# Sequence edits to a minibinder against a WXG100 family type VII secretion target

The target is a WXG100 family type VII secretion target from *Ilumatobacter* sp.; the sequence shown may be one domain of it.

Target sequence: MPAPAGASSSYSPELRRRADHLVELAAEIERTVVLRLPDVVAAADAGWSGRRARLCEHMLETNLHQLHRAADELRHTARRFRQRADDLDAALLRQAA

Starting binder, 63 residues: ILDAFEDFSEDGDEMEDAIDEAIEKAGDNKEALKKIKNALKAFMADMKELYKLVKAELEEIAS

Backbone model:
């Protein structure tokens, strides 16, 4: 069956593809944090101190945790999509048996 | 999920403003503050691109 807009419900392969993409995005979020955050933090050693610098450091720490949590949520969504794809495949196999 | 990116963008803008104020007032620290600002801008730019990709994927899923 061709995959026209209405029939792009080849659900199992599409769900797996989307799950893989969500996992990739989660990894990119965390890789970007690992790549960039040391440069921001290391520059703070260069002599910016005081109340404003402490506030920025606190905001960075908070944002780091939130971005890791966002990556975890993407992975959770991906697991749900894979489970739905597994369920569809199992149902189709039973039906075809 | 998008809230984390939006919060980072808002906090990043506030951090840039604080750095700009510190640069205006800076004596000895001006070059160090410019390095922090540039590092933050690069981080924000990367996260902005990721926000677009995540948002597009989530909108595709919702439709």
């Amino acid at each position: 069956m061709p995959a026209p807009a209405g029939a792009s419900s080849s659900y199992s392969p599409e769900l797996r593809r989307r799950a893989d993409h969500l996992v990739e995005l989660a990894a990119e979020i965390e890789r970007t944090v690992v790549l960039r955050l040391p440069d921001v933090v290391a520059a703070a050693d260069a002599g910016w101190s005081g109340r404003r610098a402490r506030l920025c450091e606190h905001m960075l720490e908070t944002n780091l945790h939130q971005l890791h949590r966002a990556a975890d949520e993407l992975r959770h969504t991906a697991r749900r999509f894979r489970q739905r794809a597994d369920d569809l495949d199992a149902a189709l196999l039973r039906q075809a048996a | 999920i998008l809230d984390a990116f939006e919060d980072f963008s808002e906090d990043g803008d506030e951090m840039e403003d604080a750095i700009d104020e510190a640069i205006e007032k800076a004596g000895d620290n001006k070059e160090a503050l410019k390095k922090i600002k540039n590092a933050l801008k690069a981080f924000m730019a990367d996260m902005k691109e990721l926000y677009k990709l995540v948002k597009a994927e989530l909108e595709e899923i919702a439709s």

Nothing here was measured in a laboratory: the structures are computed models, and each edit's effect was judged from a structure prediction model's own confidence in the interface.

Trial 1. Carrying F43Y, the binder was predicted to attach to the target less firmly than the parent sequence, here the starting design, which stayed in place. F43 sits on the binder's second helix, where its ring packed against the target's T32, V33, R36 and L37. The model could not place Y43 reliably. Tyrosine keeps the aromatic ring and adds only a hydroxyl, so the contacts do not explain the loss.

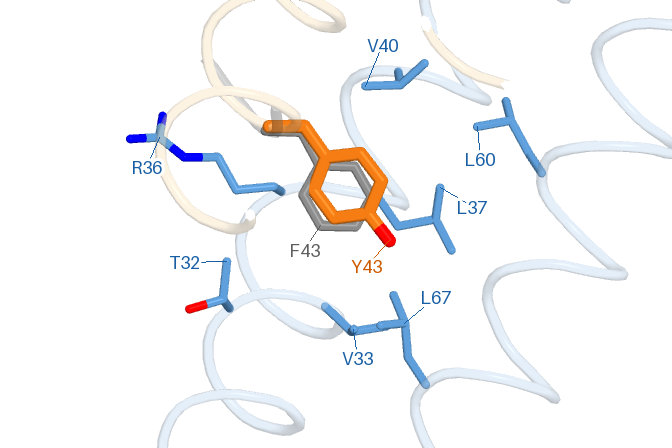
F43Y in close-up, with the old side chain in gray, the new one in orange and target residues, including T32, V33, R36 and L37, in blue. Each close-up shows one of several predicted models, with close polar atoms joined by dashes; the text follows the consensus of the predictions, so the two can differ.

Trial 2. F5Y/F8L left the predicted hold of the binder on the target looser than before, and neither edit was kept. Both positions are on the first helix: F5 lay against the target's I29 and F8 against its N63. Neither new side chain settled into a dependable position. Leucine gives up an aromatic ring, which may have cost contact, but the pair cannot be separated.

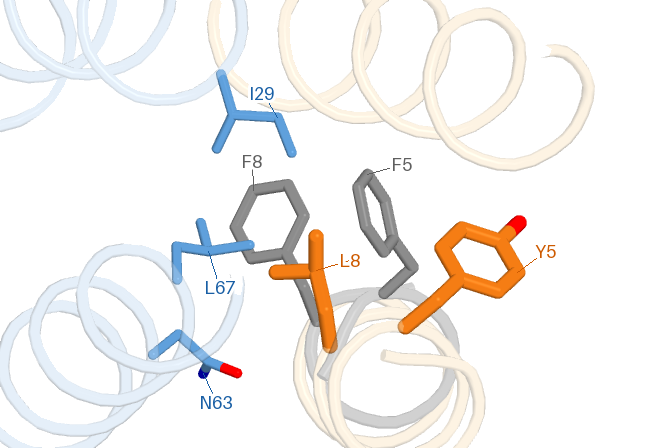
F5Y and F8L in close-up, with the target's I29, N63 and L67.

Trial 3. The model said A4I/M47Q weakened the interface with the target, so the parent sequence was unchanged. A4, on the first helix, touched the target's Q66 and L67; M47, on the second, touched T32 and L67. Both replacements were modelled without a trustworthy position. Glutamine is more polar than methionine and may suit the greasy L67 less well, though the bulkier I4 could equally be responsible.

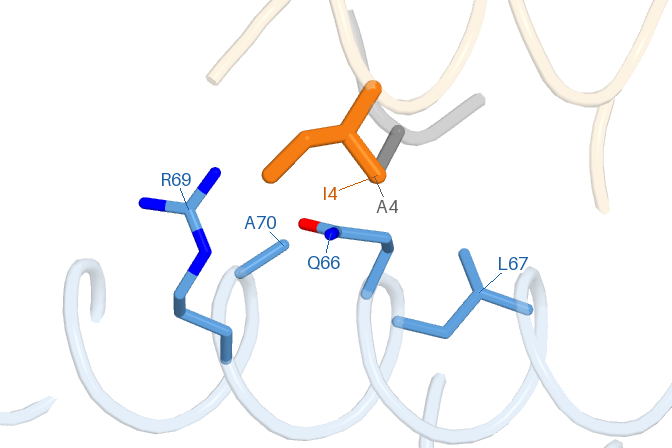
A4I in close-up, with the target's Q66, L67, R69 and A70.

Trial 4. F5S was likely a setback, by prediction, and was dropped. This edit changed position 5 alone. F5 had packed on the target's I29 from the first helix, whereas S5 had no reliable placement. Serine is small and polar, so it probably could not replace the greasy contact that phenylalanine made with the isoleucine.

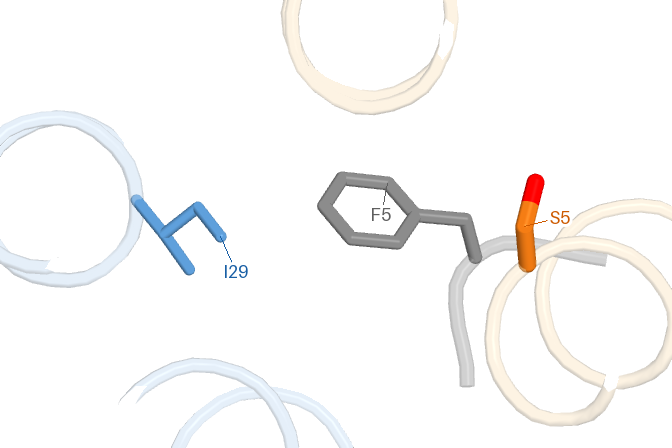
F5S in close-up, with the target's I29.

Trial 5. With F43D, predicted binding came out about equal to that of the parent sequence, which was retained. D43 gave up the contacts with the target's T32 and V33 but stayed against R36 and L37, and formed a salt bridge with R36. That new charge pairing may have offset the lost ring. Elsewhere F8 gained contact with the target's L37 and L67, while A39 lost its contacts with D39 and V40.

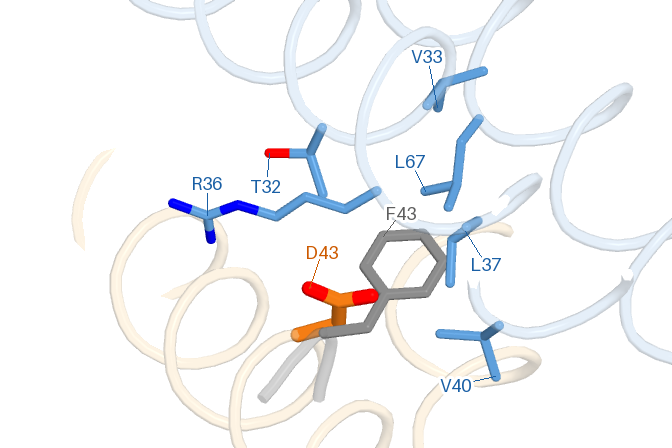
F43D in close-up, with target residues including T32, V33, R36 and L37.

Trial 6. D11I/A22L in the binder, when compared with the parent sequence, produced much looser predicted binding, and the parent stood. On the first helix, D11 had packed on the target's M59 and N63 and hydrogen-bonded to N63, while A22 had nestled against W48. Neither new residue was placed with confidence. Isoleucine's side chain cannot hydrogen-bond, which may account for part of the loss; the larger L22 may account for the rest.

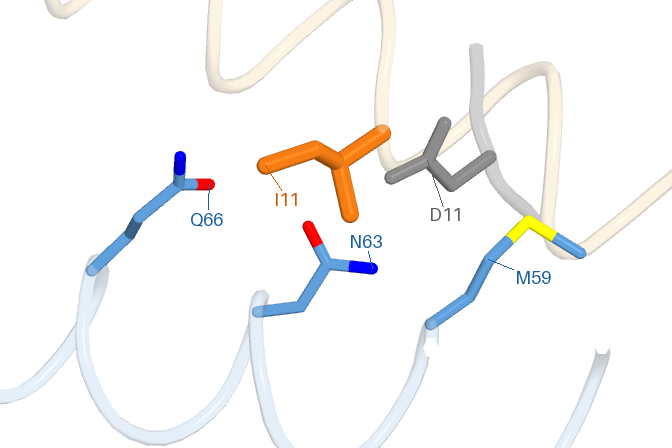
D11I laid onto the earlier design's pose, with the target's M59, N63 and Q66.

Trial 7. Carrying I36R/L53N, the binder was expected to attach to the target more firmly, and both edits were carried forward. On the second helix, R36 kept the contacts I36 had made with the target's A43, A44 and W48 and added a salt bridge with its E57. N53 kept only a marginal touch on L25, which L53 had packed against. The new charge pairing is a plausible source of the gain, but the edits were not tested apart.

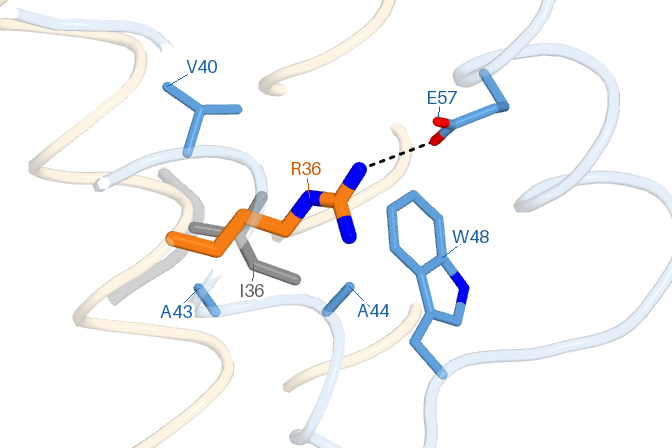
I36R in close-up, with the target's V40, A43, A44, W48 and E57.

Trial 8. R36L/N53D left the predicted hold on the target looser than that of the new parent sequence, and was not adopted. L36 still packed on the target's A43, A44 and W48, and reached V40 too, but the salt bridge with E57 was gone. D53 brought a negative charge close to the target's E28. Both changes are electrostatically unfavorable, and either may have contributed.

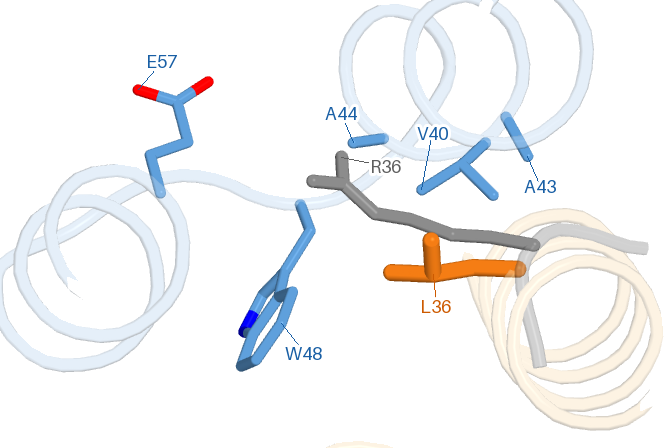
R36L in close-up, with the target's V40, A43, A44, W48 and E57.

Trial 9. The model said D7N/I19L strengthened the interface with the target, and both edits joined the parent sequence. Both are on the first helix. D7 had only grazed the target's N63 and Q66, whereas N7 hydrogen-bonded to Q66. L19 packed on W48, just as I19 had. The new hydrogen bond is the clearest visible change and may underlie the gain, although I19L could have helped.

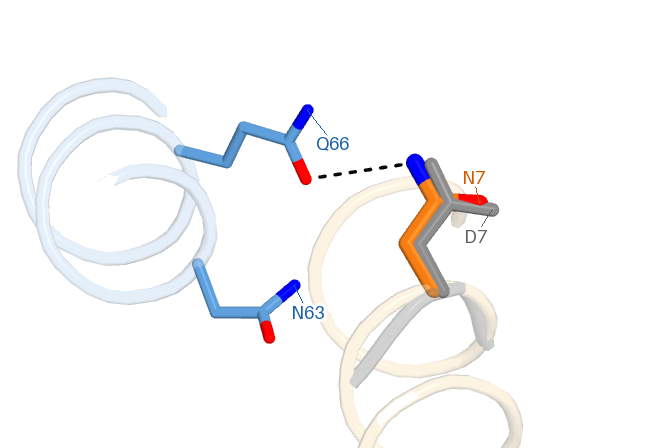
D7N in close-up, with the target's N63 and Q66.

Trial 10. D46G was likely a setback, by prediction, and the parent sequence was kept. On the second helix, D46 had packed on the target's T32 and formed a salt bridge with its R36. G46 has no side chain to do either and held no steady contact with the target. Loss of the charge pairing is the simplest explanation.

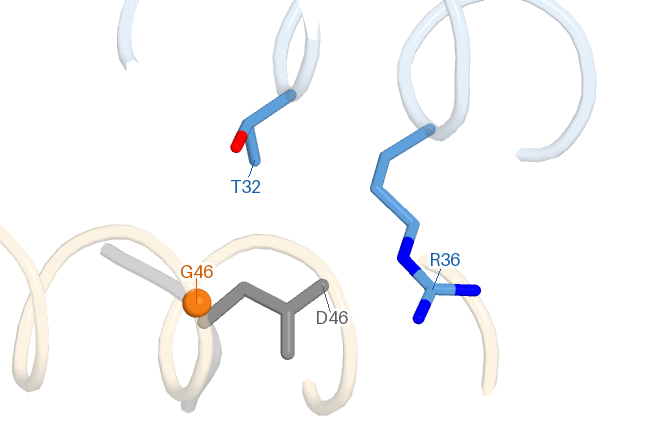
D46G in close-up, with the target's T32 and R36.

Trial 11. With F8Y/N29D, binding was predicted to come out far weaker than for the parent sequence, so neither edit was kept. F8 had packed on the target's N63 from the first helix. N29, in the loop between the helices, had used its side chain to hydrogen-bond to the backbone of A46. Both replacements lacked a dependable position, so the contacts do not show which one did the damage.

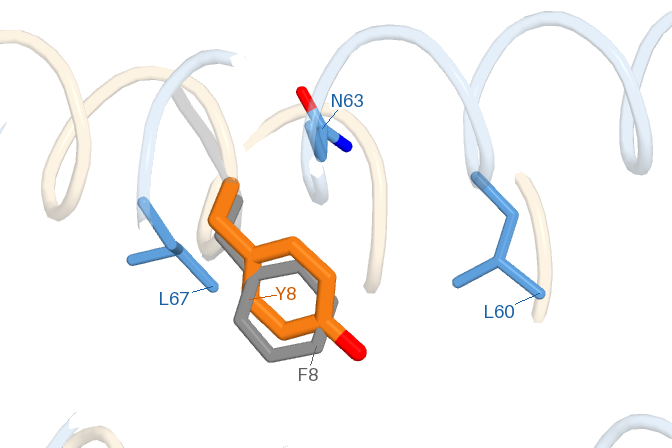
F8Y in close-up, with the target's L60, N63 and L67.

Trial 12. R36F in the binder, when compared with the parent sequence, produced much looser predicted binding, and was rejected. In this parent's model, the binder's R36 packed only on the target's A43, without the earlier salt bridge. F36 touched more of the target: V40, A43, A44 and W48. Added contact therefore did not bring a better result. The lost positive charge may matter, but the contacts alone do not prove it.

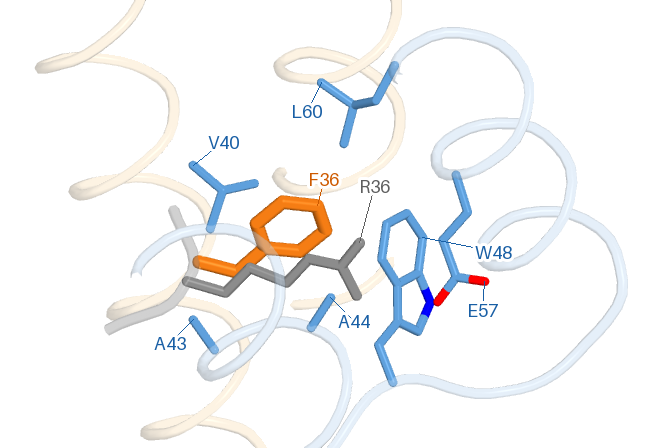
R36F in close-up, with target residues including V40, A43, A44, W48 and E57.

Trial 13. Carrying F8L/F43D, the binder was predicted to attach to the target far less firmly, and the parent sequence remained. L8 still packed on the target's N63 and added L37. D43 kept R36, through a salt bridge, and gained L37, but lost T32, V33, V40 and L64. Two aromatic rings were removed at once, which may have been more than the salt bridge could repay.

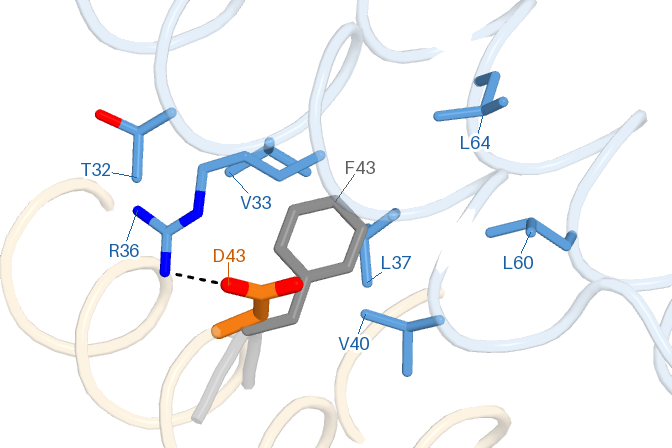
F43D in close-up, with target residues including T32, V33, R36, L37, V40 and L64.

Trial 14. I1V left the predicted hold of the binder on the target tighter than before, and was carried forward. At the binder's first residue, in a loop, V1 kept the packing on the target's E73 and L74 and the hydrogen bond from its own backbone to E73. It also gained contact with A70. Valine is slightly smaller than isoleucine and may fit better here, though the visible change is small.

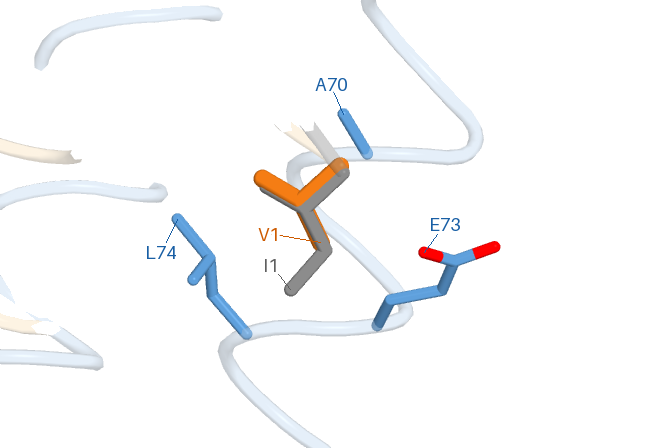
I1V in close-up, with the target's A70, E73 and L74.

Trial 15. The model said L50Q/V54W severely weakened the interface with the target, and neither edit was adopted. On the second helix, L50 had packed on the target's E28 and I29, and V54 on L25 and L74. Neither replacement could be positioned with confidence. Glutamine is more polar than leucine and tryptophan much larger than valine, so either could have disturbed this greasy patch.

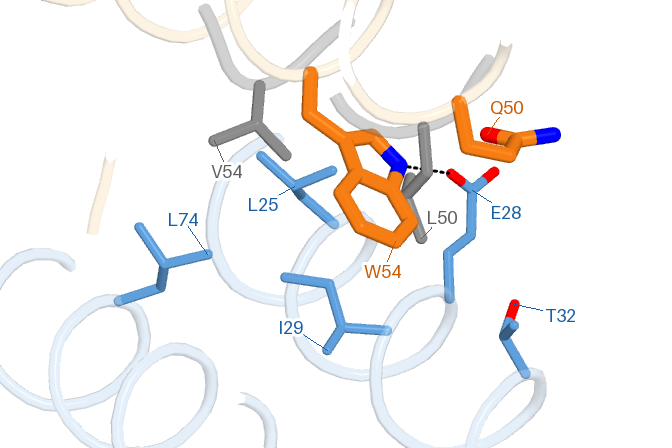
L50Q and V54W in close-up, with the target's L25, E28, I29, T32 and L74.

Trial 16. F43Y, now tested in the updated parent sequence, was likely a wash, by prediction, and was not carried forward. Y43 kept F43's contacts with the target's T32, V33, R36 and V40, trading L64 for L37. With the ring still packed among largely the same residues, a similar result is unsurprising.

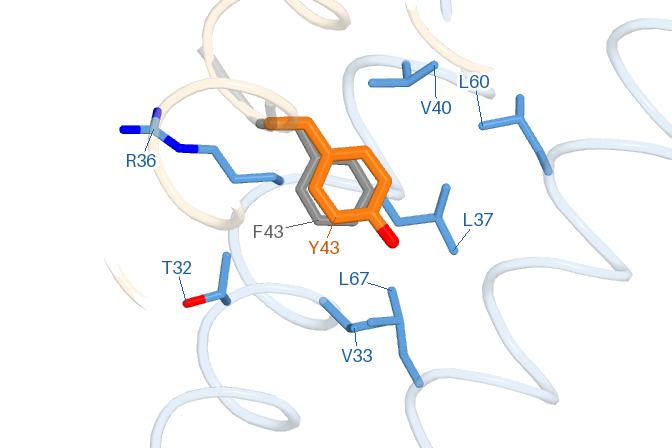
F43Y in close-up, with target residues including T32, V33, R36, L37 and V40.

Trial 17. With A39F/F43Q, binding was predicted to come out weaker than for the parent sequence, which stayed as it was. Both positions are on the second helix. F39 held on to the target's V40 but lost D39. Q43 made only fleeting contact with T32, V33 and R36, and lost V40 and L64. Glutamine has no ring to fill that space, a likely cost, though A39F may share the blame.

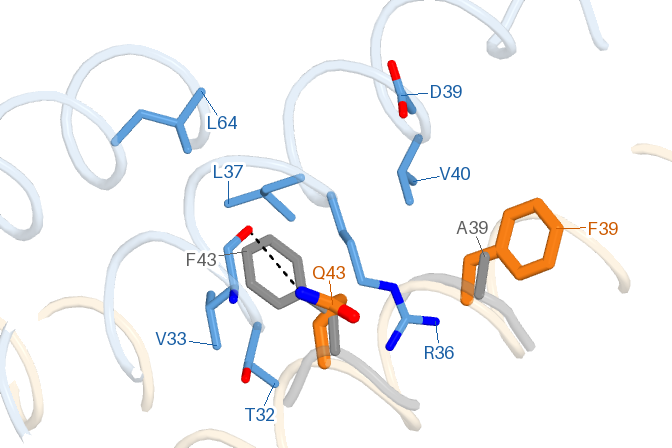
A39F and F43Q in close-up, with target residues including T32, V33, R36, D39, V40 and L64.

Trial 18. R36F in the binder, again compared with the parent sequence, which now had V1, produced looser predicted binding and was not kept. F36 packed on the target's V40, A43, A44 and W48, where R36 had touched only A43 and W48. Once more, wider contact came with a poorer prediction, which is consistent with a role for arginine's positive charge.

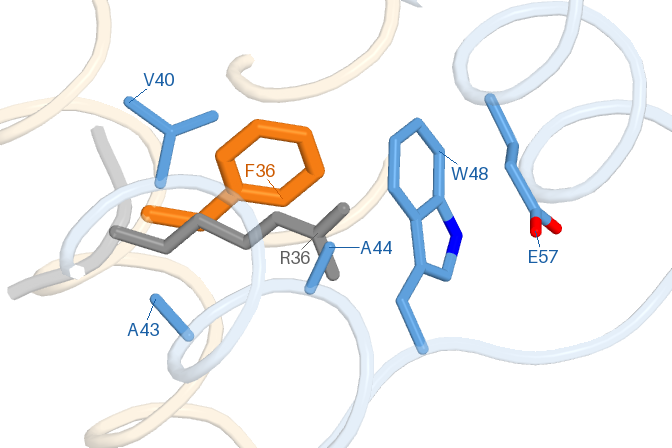
R36F in close-up, with the target's V40, A43, A44, W48 and E57.

The best design of the run was the parent sequence from trial 14, carrying I1V, D7N, I19L, I36R and L53N. It was predicted to bind far more strongly than the starting design.

Final binder: VLDAFENFSEDGDEMEDALDEAIEKAGDNKEALKKRKNALKAFMADMKELYKNVKAELEEIAS

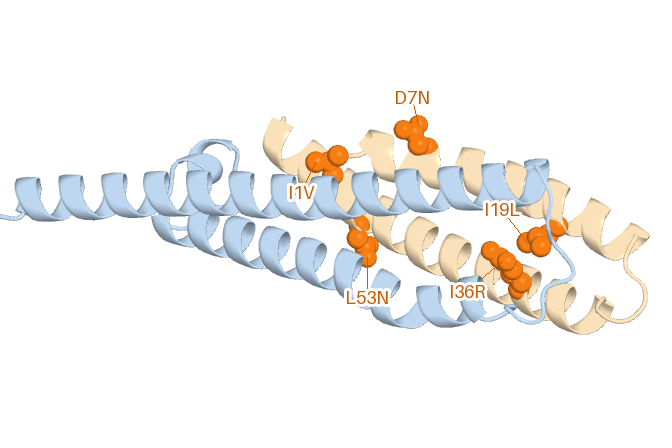
The whole final complex, with the target in pale blue, the binder in pale orange and the side chains that differ from the start as orange spheres.

What the predictions favor is a binder whose two helices offer greasy side chains, with charged and polar groups at chosen points. F5 suits the target's I29, and serine there was predicted to be worse. F8, beside N63, is best left as phenylalanine, although its replacements were only tested alongside other edits. Position 43 favors an aromatic ring against T32, V33, R36 and V40. Tyrosine gave mixed results there, and aspartate broke even only in the starting design. L50 and V54 also appear best left greasy and unenlarged, on the evidence of one paired trial.

Charge matters too. D46 pairs with the target's R36, and its removal alone was predicted to hurt. Arginine at binder position 36 was favored over phenylalanine twice, even though phenylalanine made more contacts. Its salt bridge with the target's E57 did not persist in later models, so the reason remains uncertain. D11 and N7 offer hydrogen bonds to N63 and Q66, and N29 reaches the backbone of the loop at A46 and G47.

The predictions advise against enlarging A4, A22 or A39, placing an acid at position 53 near the target's E28, or judging an edit by the amount of contact alone. Apart from the advice on contact, these cautions rest on paired edits and are less certain.